The target was the bacterial ribosome hibernation promoting factor.

Target sequence: MNIQITSRKFKAKDSLKDYIYAEVGALDRLNDGINDIEVILSFENLKDSTKIAEIILPIPGKVLTAKENSDDFKKSVSAAVTKIEKQLSKIKTKVVDGKRSDRVERAAVSEEPPVVSPEEEEEEE

Starting nanobody (both chains are numbered sequentially): QVQLVESGGGLVQAEGSLRLSCLVSGDTFSSASMGWYRQAPGKQREFVARIGPLGNLDYADSVRGRFTISKDNSKKTLYLQMGSLQPEDTAVYYCRLNQRKTYWGQGTQVTVSS

Predicted structure:
């Protein structure tokens, strides 16, 4: 399973990336058709500290998405994961077919060049 | 490099209890998602329980209320306390650590006799 993390107009801290890998990577417990997951991190409004996490999860026959915001990226990621979990639970009973191939699941870490926001700053507006 | 070593399996009577341990070598323990999976003969590996890096817990419906996952960061050890065991819980139990990579242990056998 490959996880791609994209941070728009900022550079995500390693602790945030580690959290995303740990929590998003656990989604495969719910569906054996998960191969690739995209996580998009962004923010809005300097005053409201809106930190946005979007998860895009293609599975056979459909694409599941969740987008959540809060004052903290980890909270937004957790909320988006929960929403994806609910969507996955509505799909037919999962079957774990032993696809634990020891493959390296190292996601390509893709960061948009942060222009003025070196961390999780919300003032980048 | 991360290595996982399970222990605590064995033979137990129905309604009995066992505690599984998973010792983790390496530096990723506290920031990882950790969990237990199991595989009965002729069946696919299935999820049992998970503890996330912030202590968030998930259980398979078949074990909720009977099994408790926990960890000790100072000992780098993941635990699974299994209670009210039934013959259908018979399987090889695998420890899993997930962070940037997924790591699996070699498994420990649990056999529940009626």
């Amino acid at each position: 399973m490959n996880i791609q993390i994209t941070s728009r107009k900022f550079k995500a801290k390693d602790s945030l990336k580690d959290y995303i890998y740990a929590e998003v990577g656990a989604l495969d417990r719910l569906n054996d058709g998960i191969n690739d997951i995209e996580v998009i991190l962004s923010f809005e409004n300097l005053k409201d500290s809106t930190k946005i996490a979007e998860i895009i999860l293609p599975i056979p026959g459909k694409v599941l998405t969740a987008k959540e915001n809060s004052d903290d990226f980890k909270k937004s990621v957790s909320a988006a994961v929960t929403k994806i979990e609910k969507q996955l639970s509505k799909i037919k009973t999962k079957v774990v077919d032993g696809k634990r191939s020891d493959r390296v699941e190292r996601a390509a870490v893709s960061e948009e060049p942060p222009v003025v926001s070196p961390e999780e700053e919300e003032e980048e507006e | 490099q991360v290595q996982l070593v399970e222990s605590g399996g064995g033979l137990v009577q129905a309604e009995g209890s066992l505690r599984l341990s998973c010792l983790v070598s390496g530096d990723t323990f506290s920031s990882a998602s950790m969990g237990w999976y199991r595989q009965a003969p002729g069946k696919q590996r299935e999820f049992v329980a998970r503890i996330g890096p912030l202590g968030n817990l998930d259980y398979a419906d078949s074990v909720r209320g009977r099994f408790t996952i926990s960890k000790d960061n100072s000992k780098k050890t993941l635990y699974l306390q299994m209670g009210s065991l039934q013959p259908e819980d018979t399987a090889v139990y695998y420890c899993r650590l997930n962070q940037r990579k997924t790591y699996w242990g070699q498994g420990t056998q649990v056999t529940v006799s009626s």

All structures and binding effects described here, however plausible, were computed rather than measured.

## Round 1: R100 and T102

With R100->N and T102->R in the nanobody's CDR3, computed binding fell sharply. R100 had formed salt bridges with target D14 and D18 and rested against Y21, while T102 had no steady contact. The variant could not be placed reliably, perhaps because asparagine lacks arginine's charge and reach.

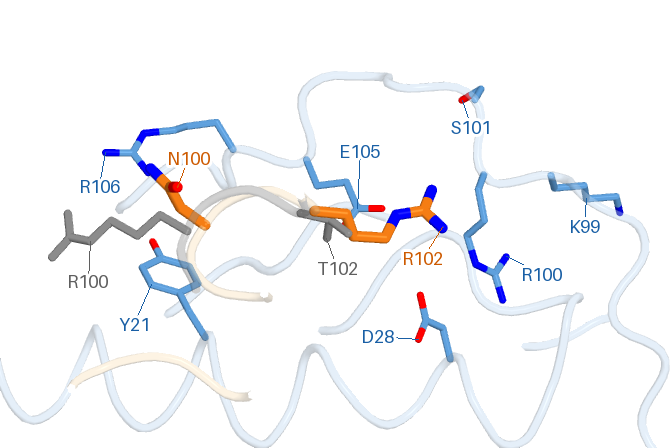
R100->N and T102->R overlaid on the earlier pose near target Y21 and D28, with old side chains gray, new ones orange and target residues blue. Dashes in these pictures mark polar contacts in a single prediction; the text counts only contacts that most of the models share.

## Round 2: A32 and D58

The pair A32->R and D58->S was far inferior by the score. In CDR1, A32 had only grazed target A22; in CDR2, D58 had a salt bridge with target R29. No dependable pose emerged, leaving both crowding by arginine and loss of that bridge as possible causes.

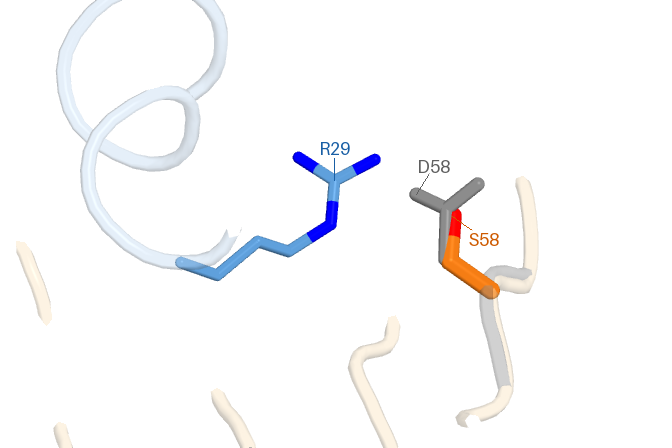
D58->S overlaid on the earlier pose beside target R29.

## Round 3: P53 and R96

Combining P53->L with R96->K sent computed binding steeply down and left the pose uncertain. CDR2's P53 had nestled against Y19, A22 and E23 on a target helix, and CDR3's R96 had paired with target D28. Lysine preserved the charge, so arginine's geometry or proline's compact ring may have mattered.

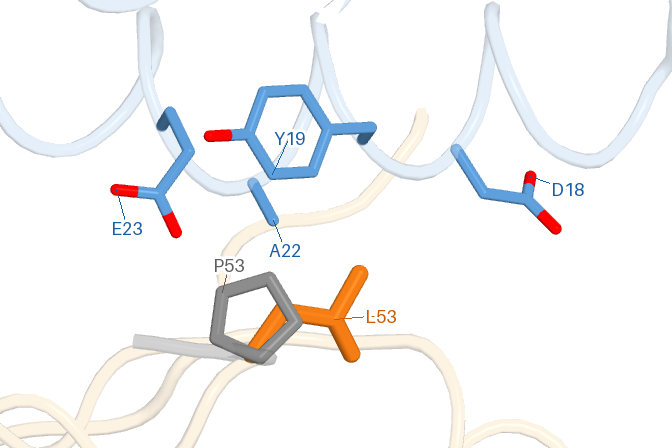
P53->L with target D18, Y19, A22 and E23.

## Round 4: D58 and Q99

Computed binding went up with D58->N and Q99->A, and this variant became the parent sequence. N58 still lay against target R29, with a hydrogen bond replacing the salt bridge. Losing the negative charge may have eased repulsion from nearby target E85.

In CDR3, Q99 had brushed target D18, Y21 and A22, whereas alanine brushed only Y21. The pose shifted, costing binder N98 its hydrogen bond to the Y21 backbone and its packing against G25. Neither substitution could be credited alone.

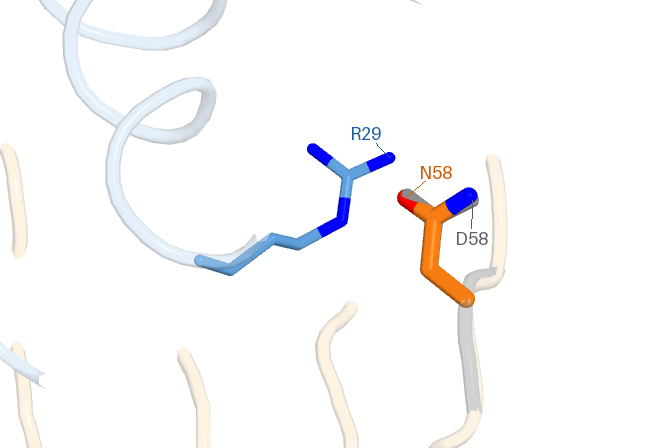
D58->N beside target R29, with the old binder overlaid on the new pose.

## Round 5: S31

S31->K in CDR1 left computed binding essentially unchanged, and it was not kept. Serine had skimmed target D18 and A22. In a shifted pose, lysine did the same and also grazed E124, but formed no salt bridge with either acid.

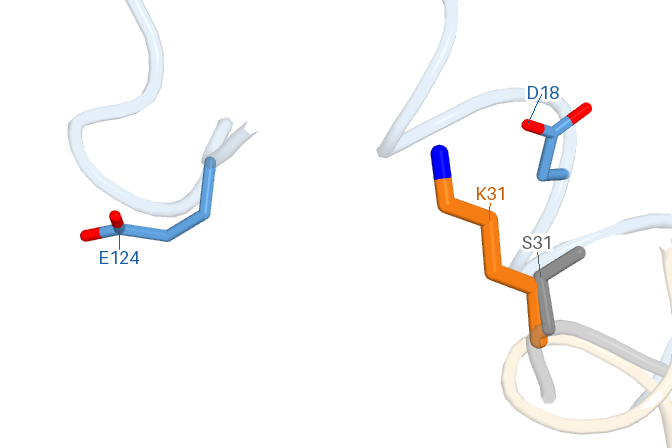
S31->K with target D18 and E124.

## Round 6: R50 and R96

By the score, R50->A with R96->W was much inferior to the parent sequence. CDR2's R50 had formed a salt bridge with target E23 and leaned on A26, while R96 had bridged to D28. Removing both charge pairs plausibly explained why no reliable pose remained.

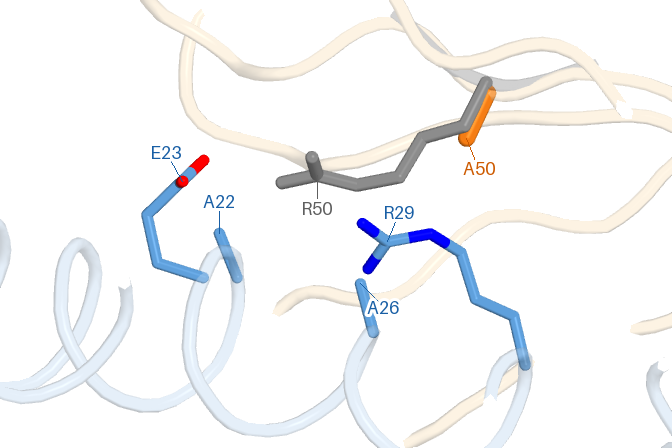
R50->A overlaid on the earlier pose near target A22, E23, A26 and R29.

## Round 7: G52 and L54

G52->W and L54->N, both in CDR2, produced a large drop in computed binding. G52 had just touched target E23, and L54 had packed against Y19. The new pose was unresolved, but tryptophan may have lacked room, and polar asparagine may have suited the aromatic ring less well.

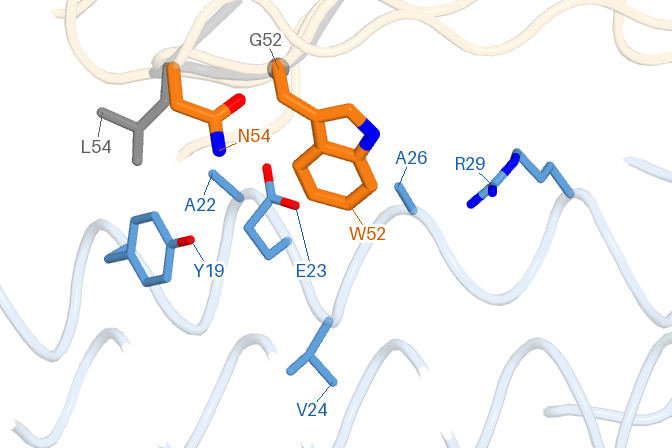
G52->W and L54->N overlaid on the earlier pose near target Y19, E23 and A26.

## Round 8: R96 and N98

The variant carrying R96->S and N98->Y was far inferior by the score, with no trustworthy pose. Serine could not replace the salt bridge to target D28. Tyrosine also added bulk where N98 had lightly touched target Y21, A22 and G25, so either change could have been responsible.

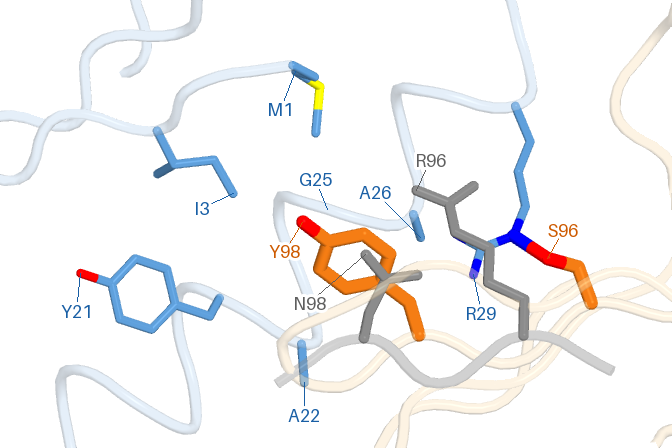
R96->S and N98->Y with target Y21, A22, G25 and A26.

## Round 9: N98 and A99

Computed binding dropped steeply after N98->S and A99->F. Both CDR3 residues had made only glancing contacts, including with target Y21, and the variant could not be positioned with confidence. Those contacts did not explain so large a loss.

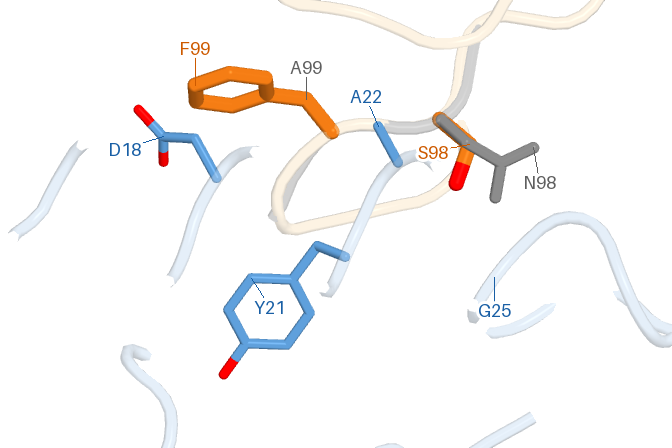
N98->S and A99->F overlaid on the earlier pose near target D18, Y21, A22 and G25.

## Round 10: S31 and G52

Two asparagines, S31->N and G52->N, took computed binding far down and gave no settled pose. S31 had been in faint contact with target D18 and A22, and G52 with E23. Since position 31 had tolerated lysine, replacing the glycine seemed the likelier problem.

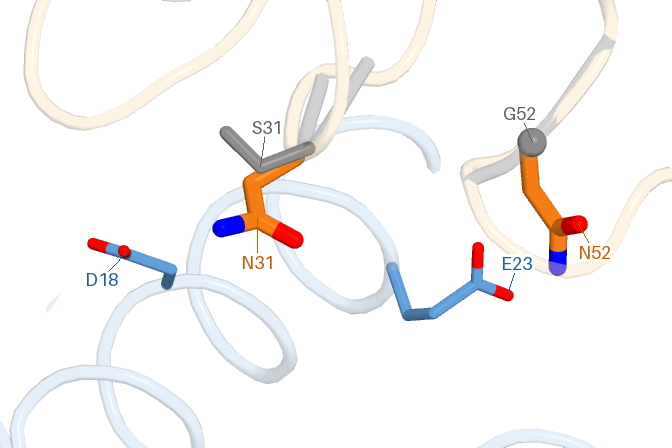
S31->N and G52->N overlaid on the earlier pose near target D18 and E23.

## Round 11: S31

On its own, S31->I was superior by the score and entered the parent sequence. The pose shifted, and isoleucine packed against target D18, which serine had merely brushed. Even a charged residue has carbon atoms to pack against, and the branched side chain probably fitted these more snugly.

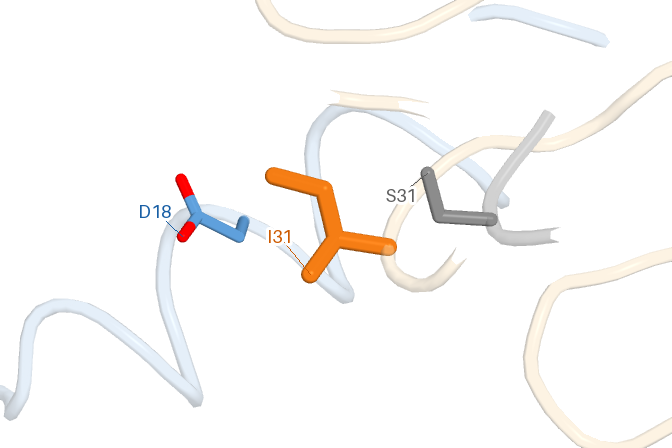
S31->I beside target D18.

## Round 12: R50

R50->Q lowered computed binding greatly, leaving no credible pose. Arginine had bridged to target E23 and lain against A26 and R29. Its charge and length apparently outweighed any repulsion from R29, and shorter, neutral glutamine could not stand in.

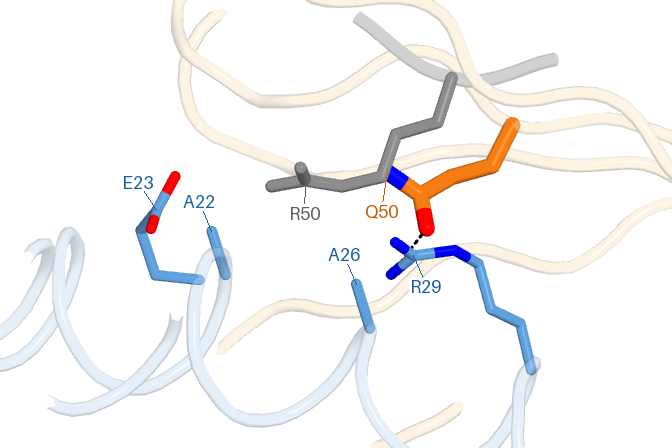
R50->Q with target A22, E23, A26 and R29.

## Round 13: I31 and T102

Computed binding went down with I31->Y and T102->Y. Y31 packed against target D18 as isoleucine had, and Y102 reached target M1, where threonine had no steady partner. The nanobody took a different pose, however, and the added contact did not translate into a gain.

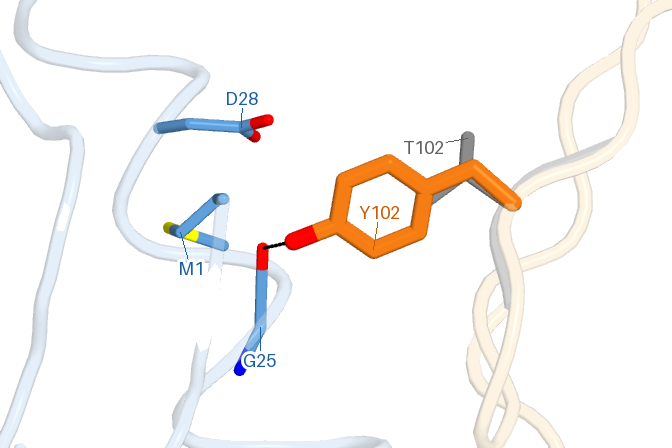
T102->Y near target M1, G25 and D28, with the old binder overlaid on the new pose.

## Round 14: G52

The small substitution G52->S proved far inferior by the score. Like glycine, serine only grazed target E23, but the pose moved and binder N56 lost its hydrogen bond to E23. Together with the tryptophan and asparagine variants, this suggested that CDR2 needed glycine's small size or backbone freedom here.

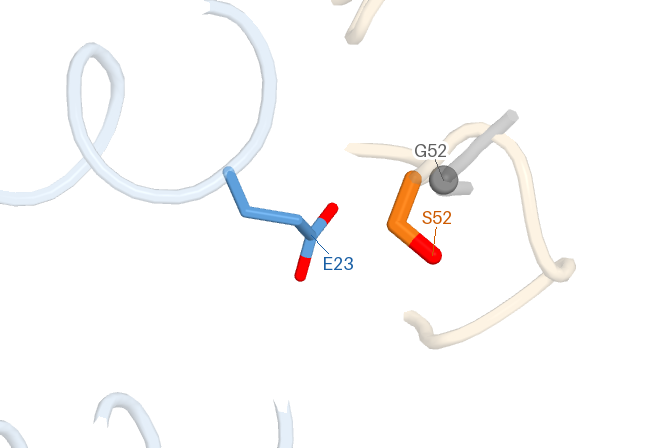
G52->S beside target E23.

## Round 15: T28 and M34

T28->L and M34->L raised computed binding, and both passed into the parent sequence. Neither CDR1 position had steady target contact before or after. The pose shifted, though, and binder N98 regained its hydrogen bond to the backbone of target Y21. The benefit was presumably indirect, perhaps through loop shape, and could not be assigned to either leucine.

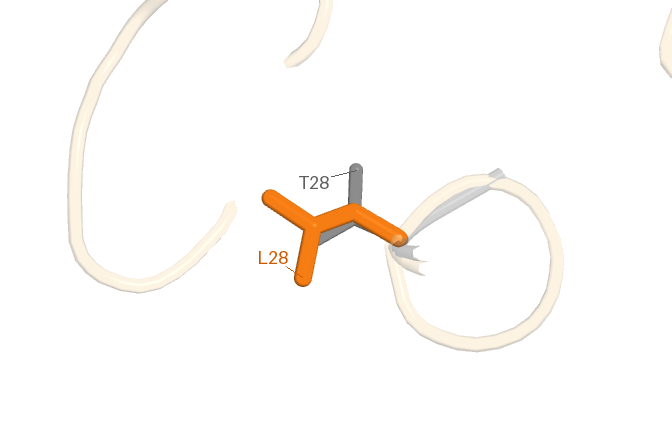
T28->L, with no target residue close enough to be drawn.

## Round 16: P53 and L54

A large fall in computed binding followed P53->L and L54->D. Both original residues had packed against target Y19. In the shifted pose, L53 retained only proline's contact with A22, and D54 had no steady partner. Losing the nonpolar cover over Y19 was a likely cause.

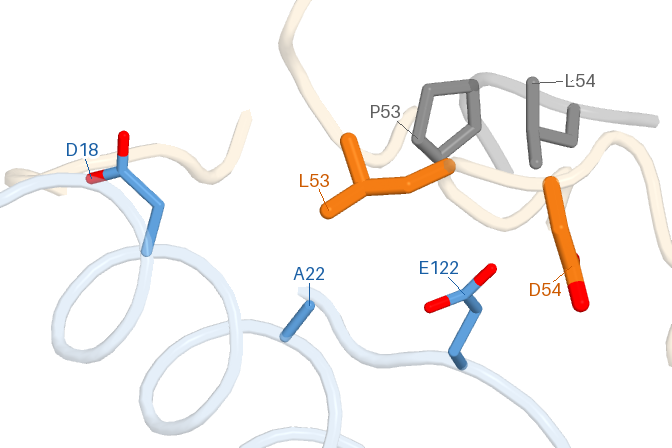
P53->L and L54->D near target D18, A22 and E122, with the old binder overlaid on the new pose.

## Round 17: R50 and R100

R50->L together with R100->T was much inferior by the score, and its pose could not be established. The arginines had formed salt bridges with target E23 and D18, respectively. Neutral replacements could supply neither, which probably accounted for the loss.

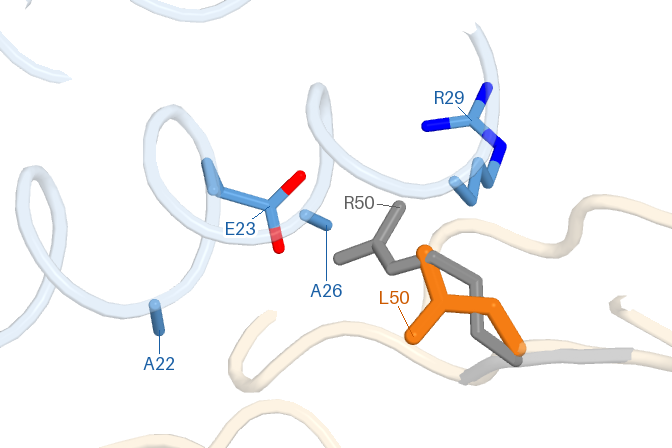
R50->L overlaid on the earlier pose near target A22, E23, A26 and R29.

## Round 18: P53 and R100

With P53->F and R100->G, computed binding plunged and no convincing pose was found. Phenylalanine may have crowded the spot where proline met target Y19 and A22, while glycine removed the side chain that had engaged target D18 and Y21.

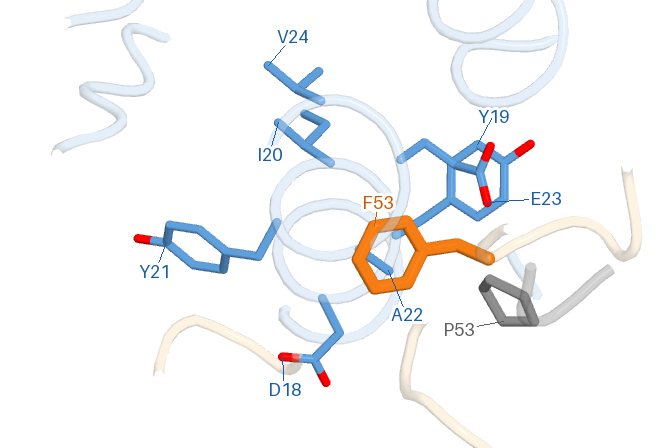
P53->F overlaid on the earlier pose near target Y19, A22 and E23.

## What the target wants

The best design came from round 15 and carried T28->L, S31->I, M34->L, D58->N and Q99->A. It was far superior to the start by the score, with a confidently predicted interface.

Final sequence: QVQLVESGGGLVQAEGSLRLSCLVSGDLFSIASLGWYRQAPGKQREFVARIGPLGNLNYADSVRGRFTISKDNSKKTLYLQMGSLQPEDTAVYYCRLNARKTYWGQGTQVTVSS

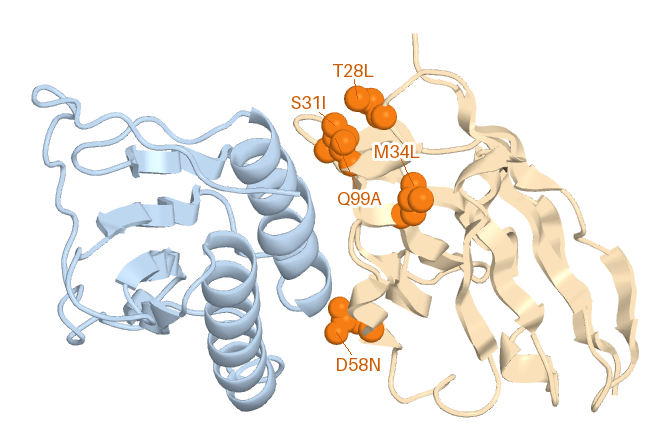
The final complex, with the target pale blue, the binder pale orange and side chains that differ from the start as orange spheres.

The predictions favored a binder that met the target's helical face with three arginines: R50 for target E23, R96 for D28, and R100 for D18 and Y21. Every variant replacing one fared far worse, although only R50 was changed alone.

Around these, the predictions favored close packing: binder I31 against target D18, S33 against A22, P53 against Y19 and A22, L54 against Y19, and framework F47 against R29. Neutral asparagines supplied hydrogen bonds, from N58 to target R29 and from N98 to the Y21 backbone. The leucines at 28 and 34 and alanine at 99 accompanied gains without being tested separately.

The predictions argued against neutralizing the arginines or replacing G52, even with serine. On the weaker evidence of paired substitutions, they also disfavored bulkier residues at binder position 53 and polar ones at 54.